Scientist: The target is a DUF2750 domain-containing protein from Corallincola.

Its sequence is: MTDTAKNTTALFGEKSETRYEAFLEMALAAEQVWVLKDDEGCLIVTSGDEECLPVWPSEDAAAACAIADWKGLEPLAVSLVDWMEKWLPGMEKDDRVVAVFPNLAGESLVVSASELYAELDA

The starting minibinder is: NFYREIDLEELLRRLEERIRELGIDEVEVEISLENPNILYVYFRLREDGKWYAVLLHLRRFPSLEALTEEIIREFEEFPENFPRFRRR

Folding the sequences together gives this model.
Amino acid sequence: MTDTAKNTTALFGEKSETRYEAFLEMALAAEQVWVLKDDEGCLIVTSGDEECLPVWPSEDAAAACAIADWKGLEPLAVSLVDWMEKWLPGMEKDDRVVAVFPNLAGESLVVSASELYAELDA
Amino acid sequence: NFYREIDLEELLRRLEERIRELGIDEVEVEISLENPNILYVYFRLREDGKWYAVLLHLRRFPSLEALTEEIIREFEEFPENFPRFRRR
Repeated sequence: MTDTAKNTTALFGEKSETRYEAFLEMALAAEQVWVLKDDEGCLIVTSGDEECLPVWPSEDAAAACAIADWKGLEPLAVSLVDWMEKWLPGMEKDDRVVAVFPNLAGESLVVSASELYAELDA
Repeated sequence: NFYREIDLEELLRRLEERIRELGIDEVEVEISLENPNILYVYFRLREDGKWYAVLLHLRRFPSLEALTEEIIREFEEFPENFPRFRRR
């Protein structure tokens, strides 16, 4: 059954809280997460004073958001081990926050790296 | 066991002697309060002024020398194995 991949992008229609919970479940099950990058590095967006890293639970969800200002960026898989051991600790040191599973309008819950670490380590 | 008797001051001293030629201008080390087998190594790249981290499992290392060399290897491979953050 391949319905799981279709359900990932279908979740864009759900509330941000629902997508957040789905992200936690999918990241743990797949043992990886997805970000967007180009040849110069990984996407970070600024909202007010905060630097924010968008992250998705699947390649398809990340790729679907490579539109408009993010056109031309490509999905990058990050193993859950690297996410927990390298990405989240470094982002916490810089006070960089995480936008979890943005939809096509750019809406998502935004959480601290330490908060997300705790949810995934639970 | 090595990890129960780790000399963090000496580890930091060894790292600080080696980081300038690696493009790193500051390093910090910290054993996790929640799990004493976990060592966080934070380092700031000179090129972008941002902090990065690697996490190491102390039980995997038989000596301070082995731990130091693995941390240096992580620093040397970092640009190739972990893309820089960039604002868009």

All structures and binding outcomes here come from computation rather than measurement.

What happens with glycine in place of the binder's Glu74 and glutamate in place of its Pro83?

Colleague: Predicted binding is weaker. Neither design has a reliable placement on the target, so contacts cannot say why. The starting design remains the baseline, our best so far.

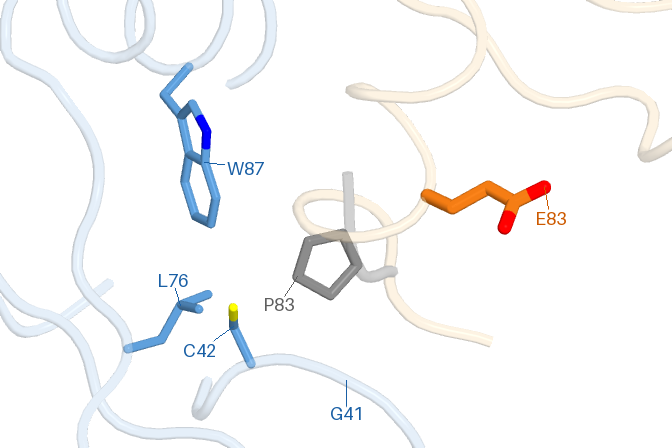
Glutamate in place of Pro83 with target Cys42 and Trp87, showing the old side chain gray, the new orange and target residues blue. The close-ups each come from a single predicted structure, whose polar contacts are dashed; only those that persist from model to model count as bonds in the text.

Scientist: And arginine in place of Leu55, with tryptophan in place of Glu74?

Colleague: That pair also weakens predicted binding, and the placement stays uncertain.

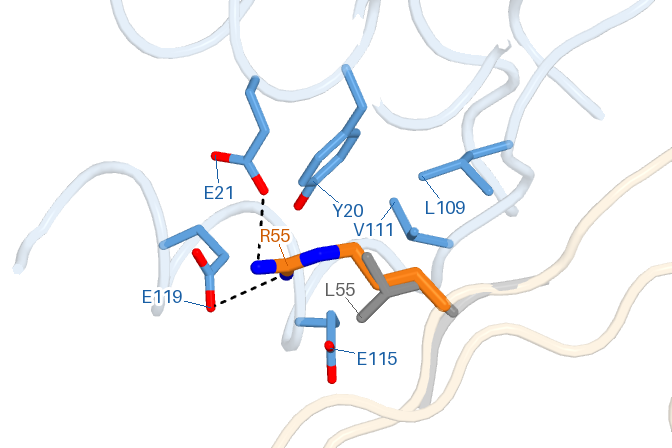
Arginine in place of Leu55, with target Tyr20 and Glu115, the old binder overlaid on the new pose.

Scientist: What about valine in place of Ala53 and isoleucine in place of Phe82?

Colleague: Binding is predicted to be weaker, again without dependable contacts to interpret.

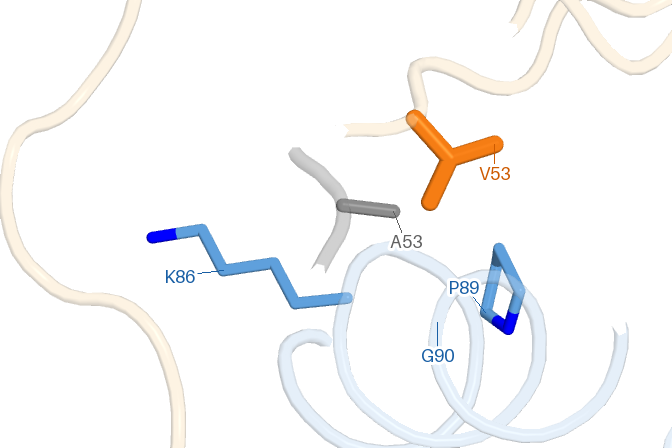
Valine in place of Ala53, with target Lys86, Pro89 and Gly90.

Scientist: Tyrosine in place of Leu55, alone?

Colleague: Weaker predicted binding, and still no settled position. The baseline stands.

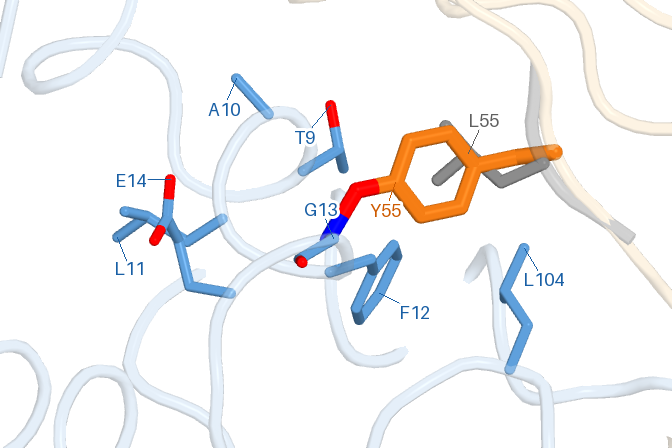
Tyrosine in place of Leu55, with target Leu11 and Phe12, the old binder overlaid on the new pose.

Scientist: How does histidine in place of Lys50 fare?

Colleague: Predicted binding is far stronger, and this becomes the baseline. The binder now has a defined site, where His50 lies against target Asp94 and Arg96 and hydrogen-bonds to both. Histidine is mostly uncharged, so it probably tolerates the nearby arginine better than positive lysine does.

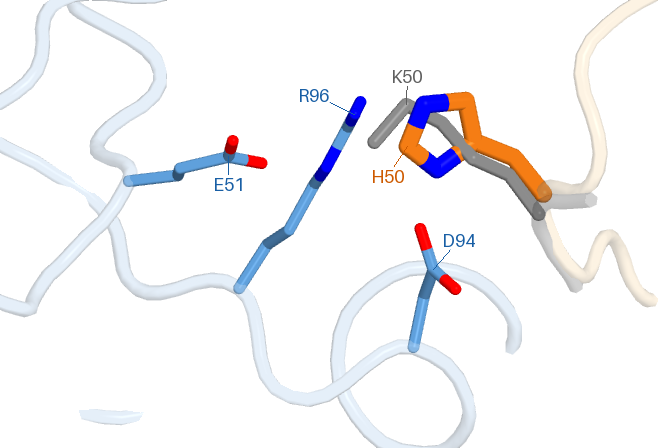
Histidine in place of Lys50, with target Glu51, Asp94 and Arg96.

Scientist: What about lysine in place of His50, together with glutamine in place of Phe85?

Colleague: Predicted binding is far weaker. Lys50 forms a salt bridge with target Glu51, but loses histidine's hydrogen bonds and brings positive charge near target Arg96. Phe85 rests against target Ile44, Met91 and Arg96, whereas polar glutamine keeps only Ile44. Either mutation could contribute.

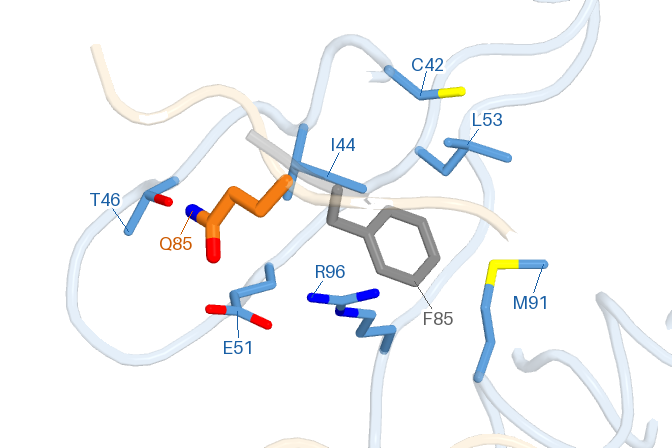
Glutamine in place of Phe85, with target Ile44, Met91 and Arg96.

Scientist: And methionine in place of Ala53, with tryptophan in place of Arg88?

Colleague: This variant's predicted binding is much weaker, and its placement becomes uncertain. In the baseline, Ala53 touches target Pro89 and Arg88 hydrogen-bonds to the backbone of target Ile44. Crowding at 53 or losing that bond might be responsible.

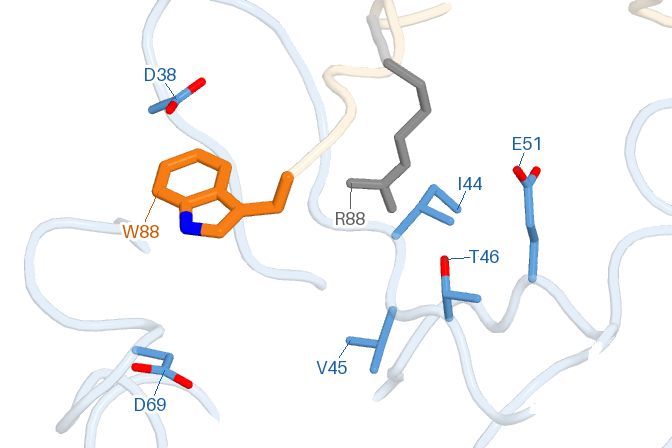
Tryptophan in place of Arg88, with target Asp38 and Ile44, the variant overlaid on the earlier pose.

Scientist: Suppose we have lysine in place of Tyr42 and tryptophan in place of Phe85?

Colleague: Far weaker predicted binding, with no clear docking position. Tyr42 normally lies against target Lys93, which could repel another lysine. Tryptophan may also be too large for Phe85's place beside target Ile44 and Met91.

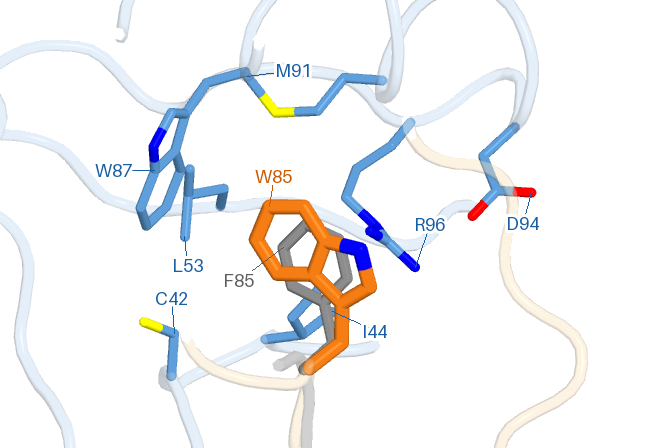
Tryptophan in place of Phe85, with target Ile44, Trp87 and Met91.

Scientist: What about phenylalanine in place of both Tyr40 and Leu55?

Colleague: Binding is predicted to be much weaker, and the binder loses its defined position. In the baseline, Tyr40 touches target Pro89, while Leu55 meets target Glu85 and shares a backbone hydrogen bond with it. A ring at 55 might disturb that close approach, though the lost hydroxyl at 40 could matter too.

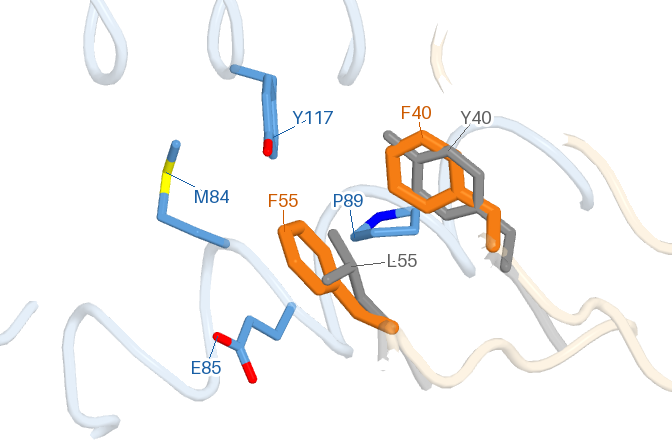
Phenylalanine in place of Tyr40 and Leu55, with target Glu85, Pro89 and Tyr117.

Scientist: Glutamate in place of Arg87?

Colleague: That makes predicted binding weaker. Arg87 has no lasting target contact, but its replacement sits near target Glu51, suggesting repulsion between negative charges. Even a residue without a partner can feel nearby charge.

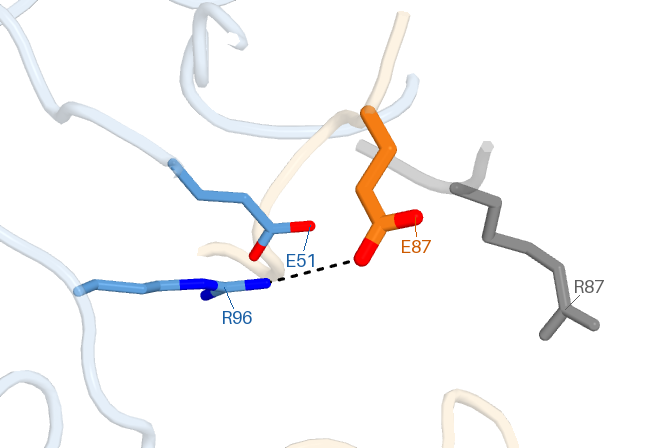
Glutamate in place of Arg87, with target Glu51 and Arg96, the old binder overlaid on the new pose.

Scientist: How about glycine in place of Ala53 and leucine in place of Phe75?

Colleague: Predicted binding is stronger, and both mutations join the baseline. Where alanine rests on target Pro89, glycine only grazes that helix. Elsewhere, binder Leu55 reaches target Tyr117, Arg88 gains a salt bridge to target Asp38, and Arg86 trades packing against target Cys42 for a backbone hydrogen bond with target Ile44. Removing the methyl group may let the binder settle differently. Neither residue at 75 steadily touches the target, but an indirect effect remains possible.

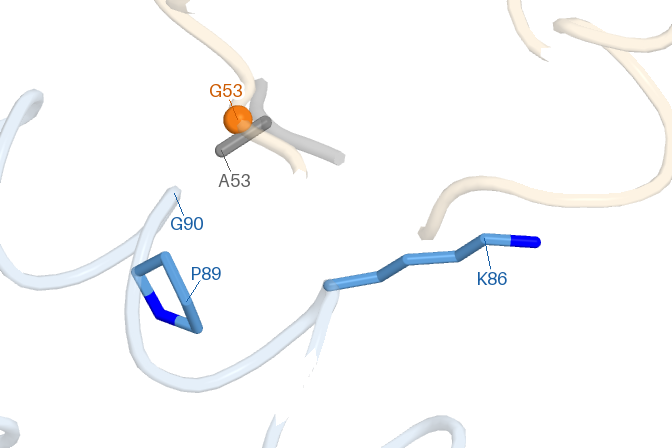
Glycine in place of Ala53, with target Lys86, Pro89 and Gly90.

Scientist: And leucine in place of Val54, with glycine in place of Asn81?

Colleague: The pair gives stronger predicted binding and is carried forward. Leucine touches target Lys86, as valine does. Asn81 has no steady partner, whereas the Gly81 backbone hydrogen-bonds to target Trp87. Binder Glu80 and Arg84 gain hydrogen bonds to target Lys86 and Asp39, respectively, although binder His50 and Trp51 lose theirs to target Asp94. Glycine's flexibility may help the loop fit, but its share cannot be separated from leucine's.

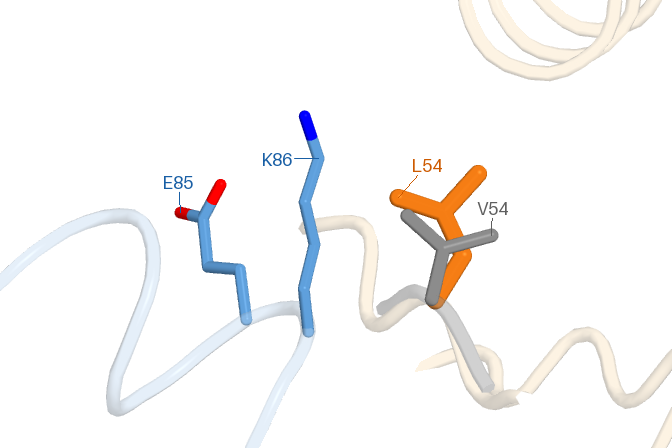
Leucine in place of Val54, with target Glu85 and Lys86.

Scientist: What comes of glutamine in place of Leu55 and phenylalanine in place of Arg86?

Colleague: Predicted binding is weaker. Gln55 gains a hydrogen bond to target Tyr117 but loses contact with target Pro89. Phe86 reaches target Leu43 and Leu73 but cannot keep the salt bridge to target Asp38. The new contacts apparently fail to repay the losses.

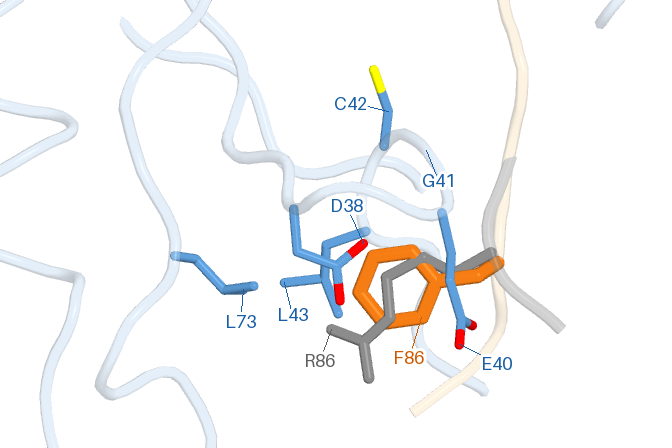
Phenylalanine in place of Arg86, with target Asp38, Leu43 and Leu73.

Scientist: Glutamate in place of Phe82?

Colleague: Much weaker predicted binding, with no reliable placement. Phe82 lies against target Lys86, so an opposite charge might seem attractive. But lysine also has a long hydrocarbon stem, which a ring probably covers better.

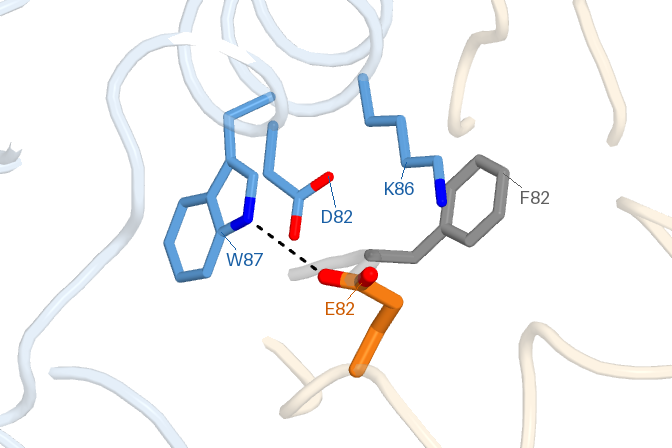
Glutamate in place of Phe82, with target Asp82, Lys86 and Trp87.

Scientist: And isoleucine in place of Pro83?

Colleague: Binding is predicted to be far weaker. Isoleucine keeps proline's contact with target Trp87 and adds target Cys42 and Leu76, yet binder Glu80, Gly81 and Arg84 lose hydrogen bonds. Proline's restricted backbone may hold the loop in the shape those bonds need.

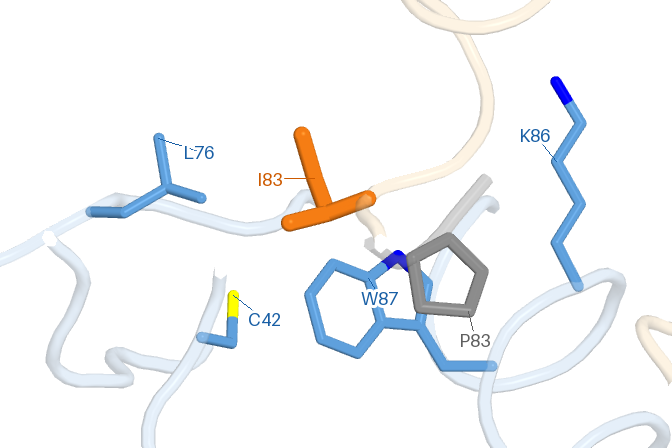
Isoleucine in place of Pro83, with target Cys42, Leu76 and Trp87.

Scientist: What about arginine in place of Tyr42 and phenylalanine in place of Tyr52?

Colleague: Predicted binding is weaker, so the baseline stays. Arginine keeps tyrosine's contact with target Lys93 but brings positive charges together, a plausible cost. Position 52 also loses its faint contact with target Gly90.

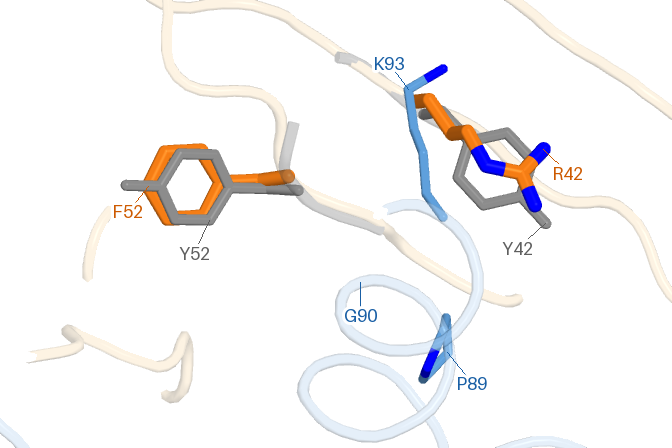
Arginine in place of Tyr42 and phenylalanine in place of Tyr52, with target Gly90 and Lys93.

Scientist: Which design is best overall?

Colleague: The one carrying His50, Gly53, Leu54, Leu75 and Gly81. Its interface is confidently modelled, and its predicted binding is far stronger than the starting design's.

Its sequence is: NFYREIDLEELLRRLEERIRELGIDEVEVEISLENPNILYVYFRLREDGHWYGLLLHLRRFPSLEALTEEIIRELEEFPEGFPRFRRR

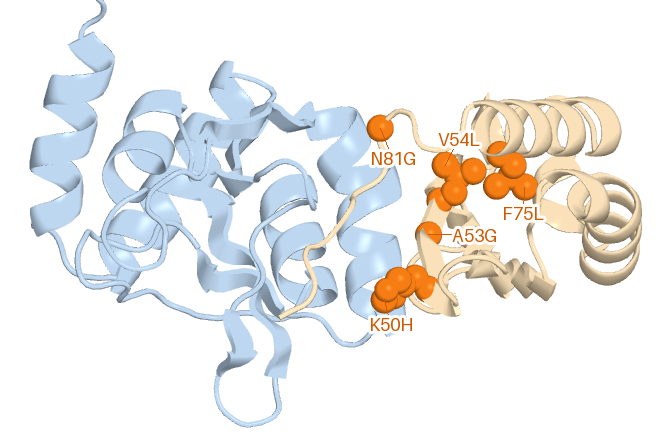
The final complex, with the target pale blue, the binder pale orange and side chains that differ from the start as orange spheres.

Scientist: So what does this target want from a binder?

Colleague: The predictions favor a closely fitted loop from binder positions 80 to 86. Aromatic Phe82 covers target Lys86, while flexible Gly81 and rigid Pro83 meet target Trp87. Phe85 sits among the target's hydrophobic Ile44, Leu53, Trp87 and Met91. Binder Arg84 and Arg86 pair their backbones with target Cys42, and Arg86 supplies a positive charge for target Asp38.

Along the binder's strands, they favor a small residue at 53, leucines at 54 and 55, and aromatic Tyr40, Tyr42 and Trp51 against target Pro89 or Lys93. Binder Glu28, Arg60 and Glu74 add salt bridges to target Lys93, Glu85 and Lys86, respectively. Histidine is preferred to lysine at 50, although it is not a main contact in the final model.

They disfavor glutamate at 82, isoleucine at 83, and like charges near target Glu51, Lys93 or Arg96. Extra bulk at 53, 55 or 85 also looks unfavorable, though that evidence comes mostly from paired mutations.